Refining a nanobody against a SnoaL-like protein

The target is a SnoaL-like protein from Allonocardiopsis opalescens.

Target sequence: MMSEFNEAAVHTAVRGWYAALDRHDDVGAVLPYVVDEGFEMHMPEGVFYGRTGFLEWYERVVNTFFDEEHTVERVDVSFLGEETAKVAVRVNWQARVWEPPEPVSSWLGFDARQTWTVVWQDDSVRVRRYVIEGLEAMPGSAPL

Starting nanobody, numbered sequentially rather than by an antibody scheme: EVQLVESGGGLVQAGGSLRLSCVASGIDIRGYLMAWYRQPPGNERDWVATIFYSNTNYADSVKGRFTVSRDNAKNTLYLQMNSLEPEDTATYYCWDFSNQIWGQGTLVTVSS

Computed backbone of the complex, before any changes:
Amino acid sequence: MMSEFNEAAVHTAVRGWYAALDRHDDVGAVLPYVVDEGFEMHMPEGVFYGRTGFLEWYERVVNTFFDEEHTVERVDVSFLGEETAKVAVRVNWQARVWEPPEPVSSWLGFDARQTWTVVWQDDSVRVRRYVIEGLEAMPGSAPL
Amino acid sequence: EVQLVESGGGLVQAGGSLRLSCVASGIDIRGYLMAWYRQPPGNERDWVATIFYSNTNYADSVKGRFTVSRDNAKNTLYLQMNSLEPEDTATYYCWDFSNQIWGQGTLVTVSS
């Protein structure tokens, strides 16, 4: 069985990415989902560049949010060539945050629209560009 | 309506310190992702620092020198800037992610 750059491989990478984020996997297990060079992450609060930017972003995520749950609702793949694709992702993101010493945590629920650029590298799908296009709060969500 | 008003900018010599303030109205900043950005003359706005709940993050260029904090009773966000360098010269903006609101900015000029 041979690995190929196709729609199934992209769907697997998208779902694997969110599953790793939900588990708060060690950063070494998450790094294989991104390119070695030229990574960009365009978040609502700014842009994070390269391996250093990714490591800082991930540390923020695991230290800020808990009980994370991503539910992938739609993945649309558009191939731009033999080794590059643009991916439109619709994902529901839920999490909790807590401000010590408050007696309870706050719930966050958002529907996110994202655009990824992925490449085929080392027989795997890797993210080169990760863009949050929009976040819409679910009813009852605390602010972000 | 949400408003953010920055103050505390001014002229300071390299190696000096300043504390910027951002007074918010229309929101309780306690639960909001708040950030400081800066725009050097003739350049794009660059992210400086973020605070959300008890978590703070900083751009590499300011780590160890700048501290973001808030006073929930005064509904005020602060940026303590130490060991200032001429490259820190910029207009500093307070930003509220949820409402996509910027303050008017406060100018910091660092002379050598």
């Amino acid at each position: 069985m041979m690995s190929e750059f196709n729609e199934a491989a992209v769907h697997t990478a998208v779902r694997g990415w969110y599953a790793a984020l939900d588990r708060h996997d060690d950063v070494g297990a998450v790094l294989p989902y991104v390119v070695d060079e030229g990574f960009e992450m365009h978040m609502p609060e700014g842009v994070f560049y390269g391996r250093t930017g990714f490591l800082e972003w991930y540390e923020r995520v695991v230290n800020t949010f808990f009980d994370e749950e991503h539910t992938v609702e739609r993945v649309d793949v558009s191939f731009l060539g033999e080794e590059t694709a643009k991916v439109a992702v619709r994902v529901n993101w839920q999490a909790r945050v807590w401000e010590p010493p408050e007696p309870v945590s706050s719930w966050l629920g958002f529907d996110a629209r994202q655009t990824w650029t992925v490449v085929w590298q080392d027989d795997s799908v890797r993210v080169r560009r990760y863009v949050i296009e929009g976040l819409e709060a679910m009813p009852g969500s605390a602010p972000l | 309506e949400v408003q953010l008003v920055e103050s505390g900018g001014g002229l300071v010599q390299a190696g000096g310190s300043l504390r910027l303030s951002c007074v918010a109205s229309g929101i309780d900043i306690r639960g909001y992702l708040m950030a400081w950005y800066r725009q050097p003359p003739g350049n794009e706005r660059d992210w400086v620092a973020t605070i959300f709940y008890s978590n703070t993050n900083y751009a590499d260029s300011v780590k160890g020198r700048f501290t973001v904090s808030r006073d929930n009773a005064k509904n005020t966000l602060y940026l303590q800037m130490n060991s200032l360098e001429p490259e820190d010269t910029a207009t500093y903006y307070c930003w509220d992610f949820s409402n996509q609101i910027w303050g008017q900015g406060t100018l910091v000029t660092v002379s050598s």

Every structure here is predicted, and every effect on binding is a model's judgment of the interface, not a measurement.

Q: What does p.Thr50Lys, in the binder's CDR2 loop, do to the starting design?

A: Predicted affinity decreases sharply. Thr50 only grazes target Glu45, and with lysine the binder cannot be placed reliably. A positive charge near glutamate looks attractive, but the long side chain may not have room. The starting design remains the baseline.

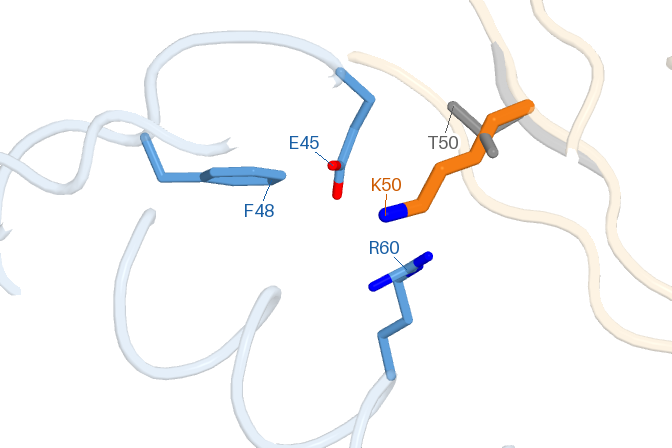
The p.Thr50Lys mutant laid onto the earlier pose, with the old side chain gray, the new one orange, and target Glu45, Phe48 and Arg60 blue. Only one of the repeated predictions is pictured each time, with dashes for its possible hydrogen bonds; the text goes by what most predictions agree on, which may be fewer bonds.

Q: How does p.Tyr53Leu, also in CDR2, fare?

A: This mutant ranks higher and becomes the baseline. Tyrosine lies against target Val97, Trp98 and Glu99, while leucine keeps Val97 and Glu99 and lets go of Trp98. The contacts alone don't explain the gain, though an aliphatic chain may fit here more easily than a broad, rigid ring.

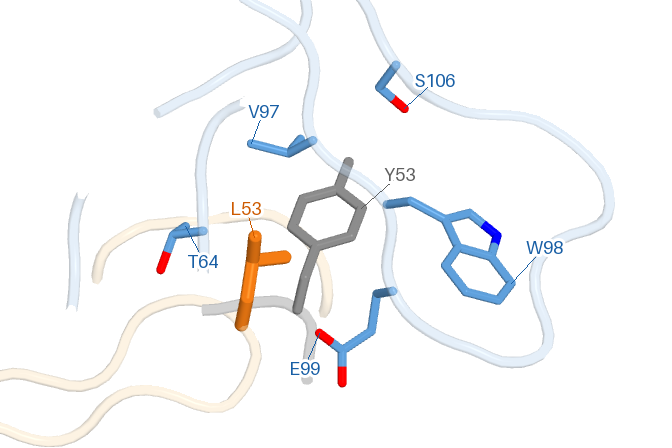
The p.Tyr53Leu substitution beside target Val97, Trp98 and Glu99.

Q: What about p.Ile29Val + p.Leu53Tyr, which shortens a CDR1 side chain and restores the tyrosine?

A: The pair is expected to reduce affinity, so it is dropped. Neither residue at binder position 29 touches the target consistently. Tyr53 regains target Trp98 and binder Phe52 picks up target Thr64, but binder Asn57 loses its hydrogen bond to the backbone of target Glu45. The previous mutant points to tyrosine as the cause, although Val29 could contribute.

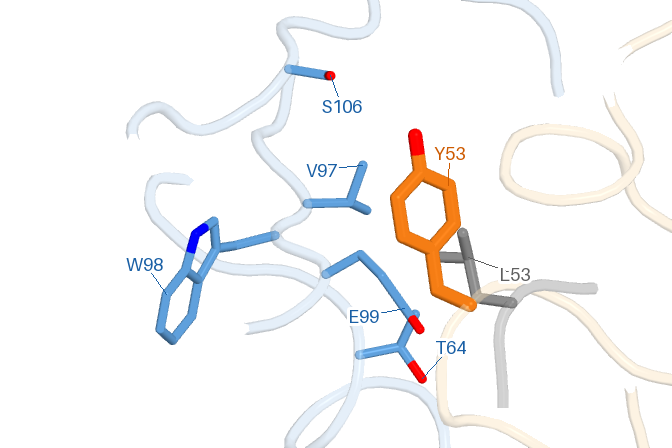
The p.Leu53Tyr substitution with target Thr64, Val97, Trp98 and Glu99.

Q: What follows from p.Phe52Ala in CDR2?

A: The modelled interface deteriorates badly, and Phe52 stays. Its ring rests against target Phe65 and Leu144, whereas the alanine mutant has no dependable binding pose. A methyl group probably leaves too much of this hydrophobic patch uncovered.

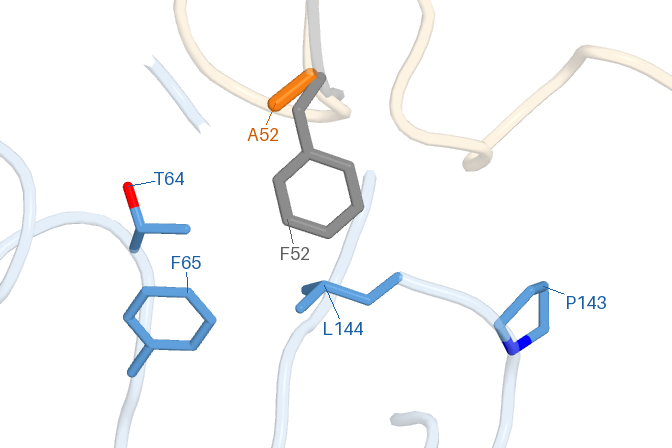
The p.Phe52Ala mutant laid onto the earlier pose, near target Thr64, Phe65 and Leu144.

Q: Does p.Phe97Tyr, in CDR3, change anything?

A: Predicted affinity is about the same, and the baseline keeps phenylalanine. Both rings contact target Pro44 and Leu135. Tyrosine gives up target Leu144, while binder Phe52 gains target Thr64. The added hydroxyl seems tolerated without offering any advantage.

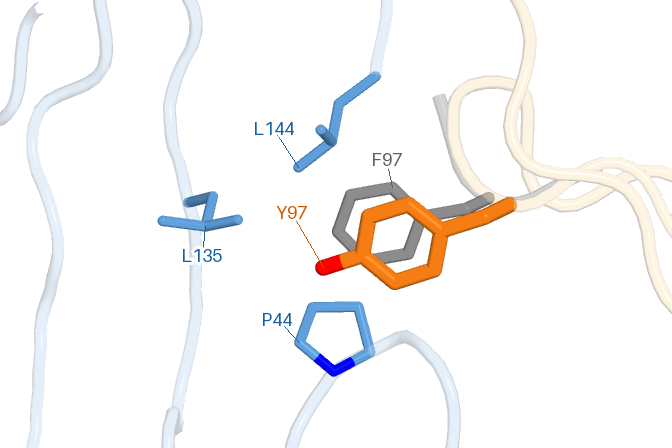
The p.Phe97Tyr substitution among target Pro44, Leu135 and Leu144.

Q: What happens when p.Leu53Arg puts a charge into CDR2?

A: Predicted affinity increases, and Arg53 joins the baseline. Arginine preserves leucine's packing against target Val97 and Glu99 and adds a salt bridge to target Glu102. Nearby, binder Ser54 now hydrogen bonds to target Glu99 through its backbone and side chain, and binder Phe52 reaches target Thr64. A hydrocarbon stem with a positive tip appears well matched to a valine bordered by acidic residues.

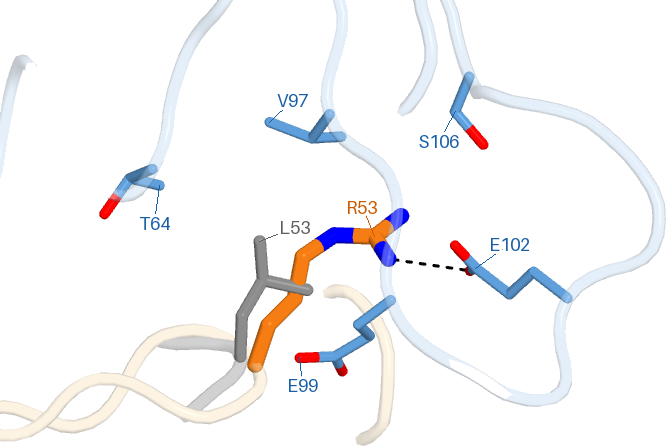
The p.Leu53Arg substitution near target Val97, Glu99 and Glu102.

Q: How does p.Leu33Met + p.Asn55Ser, spanning CDR1 and CDR2, compare?

A: The combination is computed to be favorable, and both substitutions are carried forward. Like leucine, Met33 nestles against target Pro44, Glu45 and Leu144 and makes a backbone-to-backbone hydrogen bond with Leu144. Ser55 gives up asparagine's hydrogen bond to target Thr64 and only brushes that residue and target Arg60. Binder Asn57 also loses a hydrogen bond to Arg60. These contacts don't account for the improvement, and neither substitution can be credited alone.

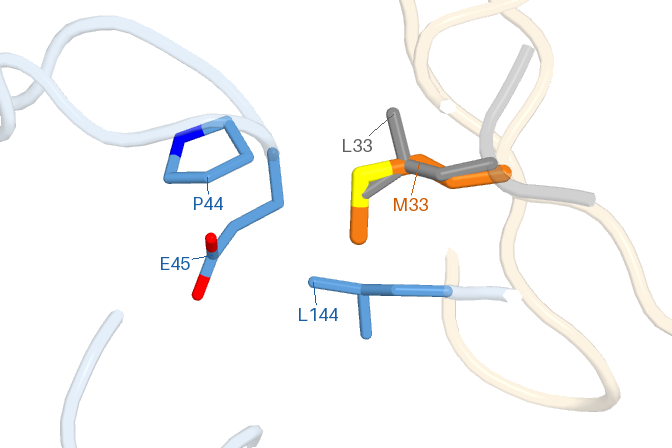
The p.Leu33Met substitution beside target Pro44, Glu45 and Leu144.

Q: What is the effect of p.Ser54His in CDR2?

A: The mutant ranks about level with the baseline, so serine stays. Histidine retains the backbone and side-chain hydrogen bonds to target Glu99 and adds another to the backbone of target Asn63. An extra hydrogen bond need not be a net gain, since polar groups must give up water to form it.

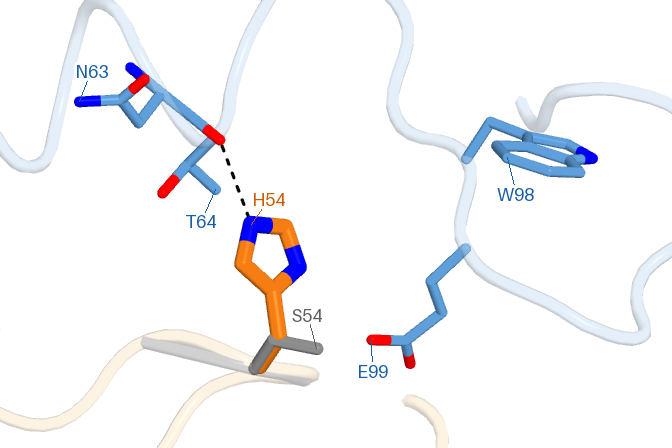
The p.Ser54His substitution with target Asn63 and Glu99.

Q: Where does p.Asn57Gly, further along CDR2, leave the design?

A: It ranks far lower, and asparagine is retained. Asn57 lies against target Phe48 and Arg60, while glycine scarcely reaches Arg60. A new hydrogen bond from binder framework residue Trp47 to the backbone of target Glu45 does not compensate. Lost packing is a likely cause, and glycine may also loosen the loop.

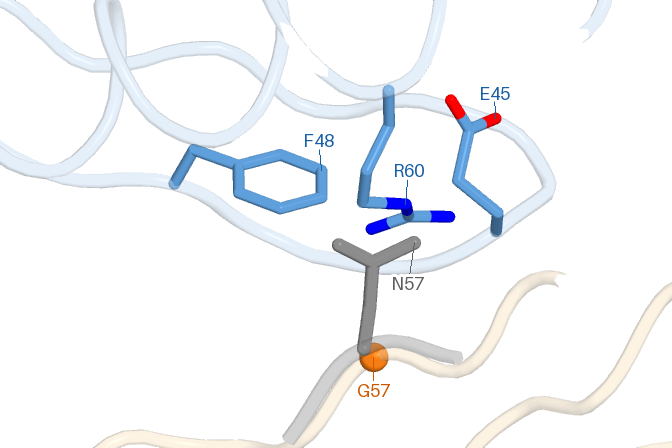
The p.Asn57Gly substitution near target Glu45, Phe48 and Arg60.

Q: How does p.Arg53Tyr behave in the current CDR2?

A: Predicted affinity decreases, so Arg53 stays. In this baseline, arginine forms salt bridges with target Glu99 and Glu102. Tyrosine covers target Val97, Trp98 and Glu99 but cannot pair charges. Binder Ser54 loses its hydrogen bonds to Glu99, and binder Phe52 loses target Thr64. In return, binder Arg30 meets Glu99 and bridges to Glu102, and binder Ser55 settles against target Arg60. That exchange suggests the acidic patch is better served from position 53.

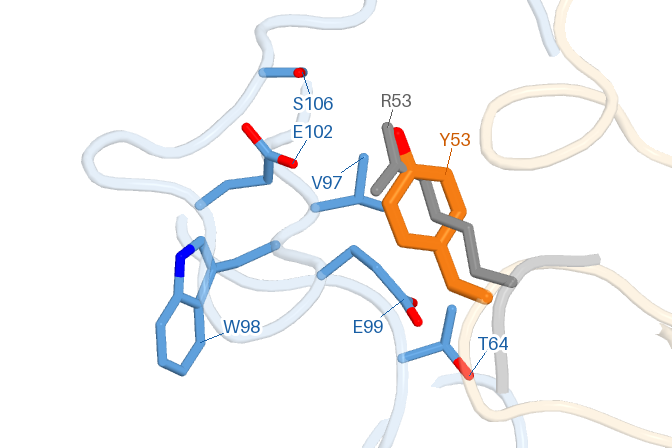
The p.Arg53Tyr substitution with target Val97, Trp98, Glu99 and Glu102.

Q: And p.Arg53Lys, at the same position?

A: The change is computed to be roughly neutral, and arginine is kept. Lysine also lies along target Val97 and Glu99 and bridges to Glu102. The Glu99 salt bridge disappears, as does the backbone hydrogen bond between binder Met33 and target Leu144. A long, positive side chain seems to matter more than which one it is.

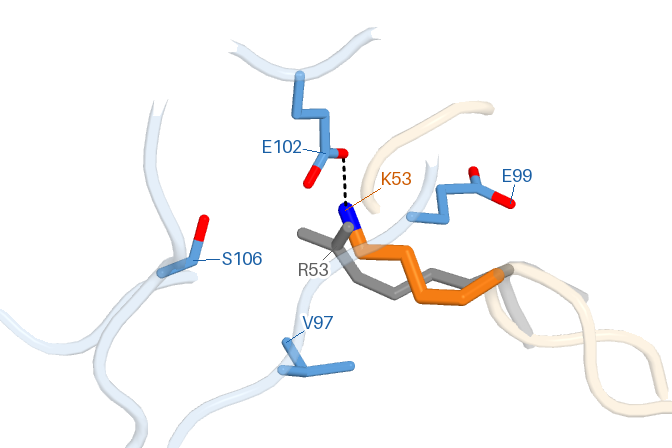
The p.Arg53Lys substitution beside target Val97, Glu99 and Glu102.

Q: What does p.Ser98Arg do in CDR3?

A: It is expected to reduce affinity greatly and is not adopted. Ser98 hydrogen bonds to the backbone of target Leu144, whereas arginine leans on target Pro143 instead. Binder Met33 also loses its packing against Leu144, and binder Arg53 loses its packing against target Glu99 and its salt bridge to Glu102. The bulky replacement may shift the binder enough to disturb the other loops.

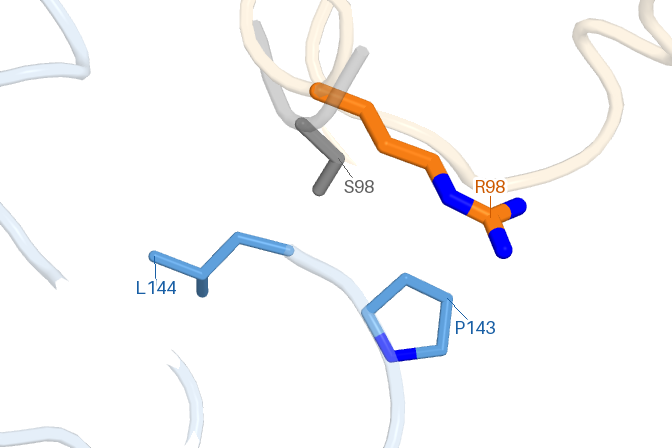
The p.Ser98Arg substitution next to target Pro143 and Leu144.

Q: What comes of p.Phe52Leu + p.Phe97Leu, which replaces rings in CDR2 and CDR3?

A: The modelled interface deteriorates severely, and the baseline stands. Binder Phe52 normally contacts target Thr64, Phe65 and Leu144, and binder Phe97 contacts target Pro44 and Leu135. With both changed, the prediction finds no trustworthy arrangement of the complex. This mutant alone cannot show which substitution is responsible.

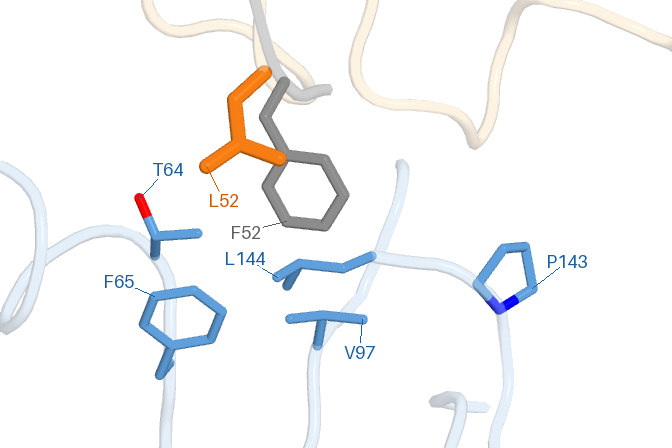
The p.Phe52Leu substitution of the double mutant, with target Thr64, Phe65 and Leu144.

Q: What does p.Phe52Leu do by itself?

A: Predicted affinity again decreases steeply, so this substitution is enough for a large loss and is discarded. Leucine still touches target Phe65 and Leu144 but trades Thr64 for Glu45. Binder Trp47 loses target Val47, binder Arg53 loses its bridge to target Glu102, and binder Ser54 loses its side-chain hydrogen bond to target Glu99. New hydrogen bonds link Arg53 to the backbone of target Pro143 and binder Asn57 to target Arg60. The phenyl ring may set the position of the surrounding interface.

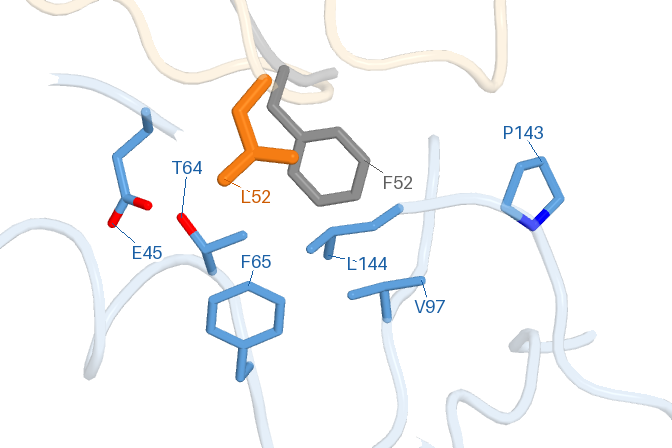
The p.Phe52Leu substitution among target Glu45, Thr64, Phe65 and Leu144.

Q: How does the more flexible side chain of p.Phe52Met perform?

A: It is computed to be strongly unfavorable, and Phe52 remains. Methionine reaches target Phe65 and Leu144 but misses Thr64. Binder Arg53 and Asn57 gain the same hydrogen bonds as with leucine, and Arg53 again loses target Glu102. Binder Ser98 also loses its bond to the Leu144 backbone. Binder Asp60 no longer sits near the like-charged target Glu56, but any relief falls short. Hydrophobicity alone apparently cannot replace the ring's size and flat shape.

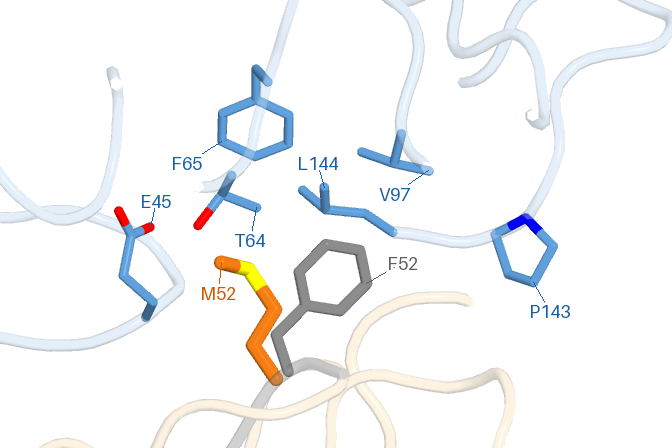
The p.Phe52Met substitution with target Thr64, Phe65 and Leu144.

Q: What about adding a methyl group in CDR2 with p.Ser55Thr?

A: Predicted affinity is essentially unchanged, and serine stays. Where Ser55 only skims the surface, threonine rests against target Arg60 and hydrogen bonds to target Thr64. Closer contact at this position seems to add little.

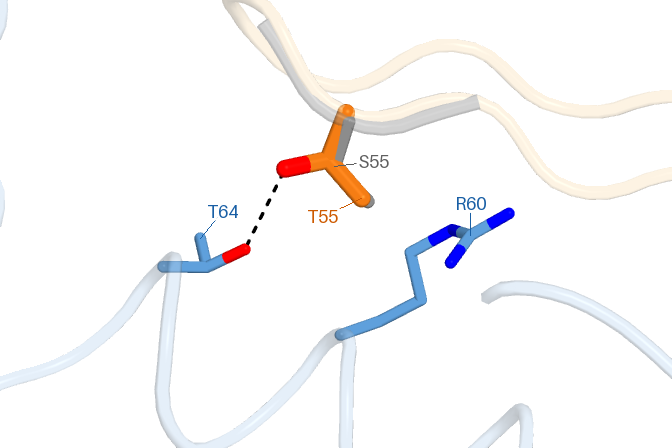
The p.Ser55Thr substitution beside target Arg60 and Thr64.

Q: How does the design respond to p.Phe97Val in CDR3?

A: The mutant ranks lower and is set aside. Phenylalanine spans target Pro44 and Leu135, while valine reaches only Pro44. Since the tolerated tyrosine also spans both, reach across this nonpolar patch is probably what counts.

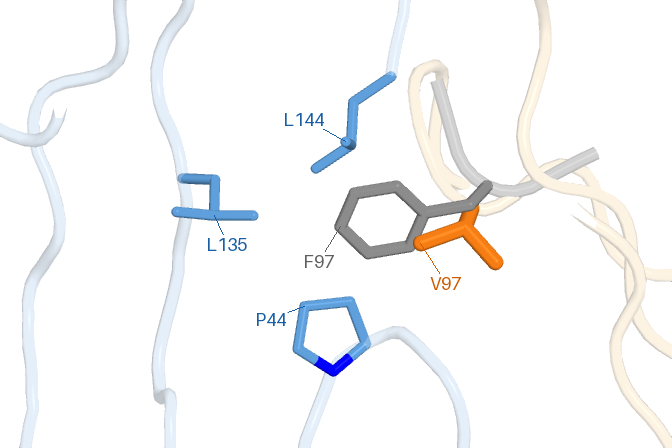
The p.Phe97Val substitution near target Pro44, Leu135 and Leu144.

Q: What is the result of p.Thr50Gly + p.Asn57Gly, both in CDR2?

A: Together they are expected to reduce affinity substantially, and neither is kept. In this baseline, Thr50 sits against target Glu45 and hydrogen bonds to its backbone, while Asn57 contacts target Phe48 and Arg60. The glycines make only glancing contact with Glu45 and Arg60, although binder Trp47 gains a hydrogen bond to the Glu45 backbone and binder Ser55 gains one to Arg60. Because p.Asn57Gly alone already ranks far lower, the cost of p.Thr50Gly is unresolved.

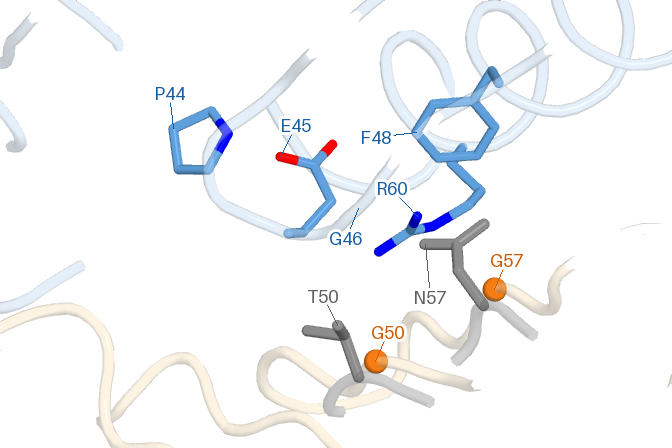
The p.Thr50Gly + p.Asn57Gly substitutions with target Glu45, Phe48 and Arg60.

The best design overall carries p.Leu33Met + p.Tyr53Arg + p.Asn55Ser. It ranks far higher than the starting nanobody, and its interface is predicted with confidence.

Final sequence: EVQLVESGGGLVQAGGSLRLSCVASGIDIRGYMMAWYRQPPGNERDWVATIFRSSTNYADSVKGRFTVSRDNAKNTLYLQMNSLEPEDTATYYCWDFSNQIWGQGTLVTVSS

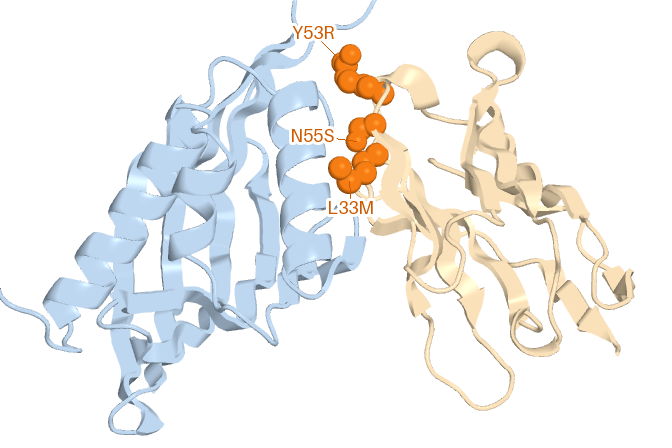
The whole final complex, with the target pale blue, the binder pale orange and the side chains that differ from the start as orange spheres.

Against this target, the predictions favor a binder that leans heavily on CDR2. Position 52 calls for phenylalanine against target Thr64, Phe65 and Leu144. Position 53 does best with arginine or lysine, which can lie along target Val97 and bring a positive charge to Glu99 and Glu102. Position 57 should keep a side chain, here asparagine, against target Phe48 and Arg60. Binder positions 54 and 55 are more forgiving, accepting histidine and threonine respectively in place of serine.

Outside CDR2, the predictions favor an aromatic ring at binder position 97 to span target Pro44 and Leu135, and a small serine at 98 to bond with the backbone of target Leu144. Binder Met33 also holds Leu144, though its advantage is seen only together with Ser55. The binder's framework adds salt bridges from Lys63 to target Glu56 and from Arg70 to target Glu99, neither tested by substitution.

The changes to avoid, by these predictions, are alanine, leucine or methionine at binder position 52, tyrosine at 53, glycine at 57 and valine at 97. Positive charge also needs careful placement: it is expected to enhance affinity at 53, while lysine at 50 and arginine at 98 are computed to be strongly unfavorable.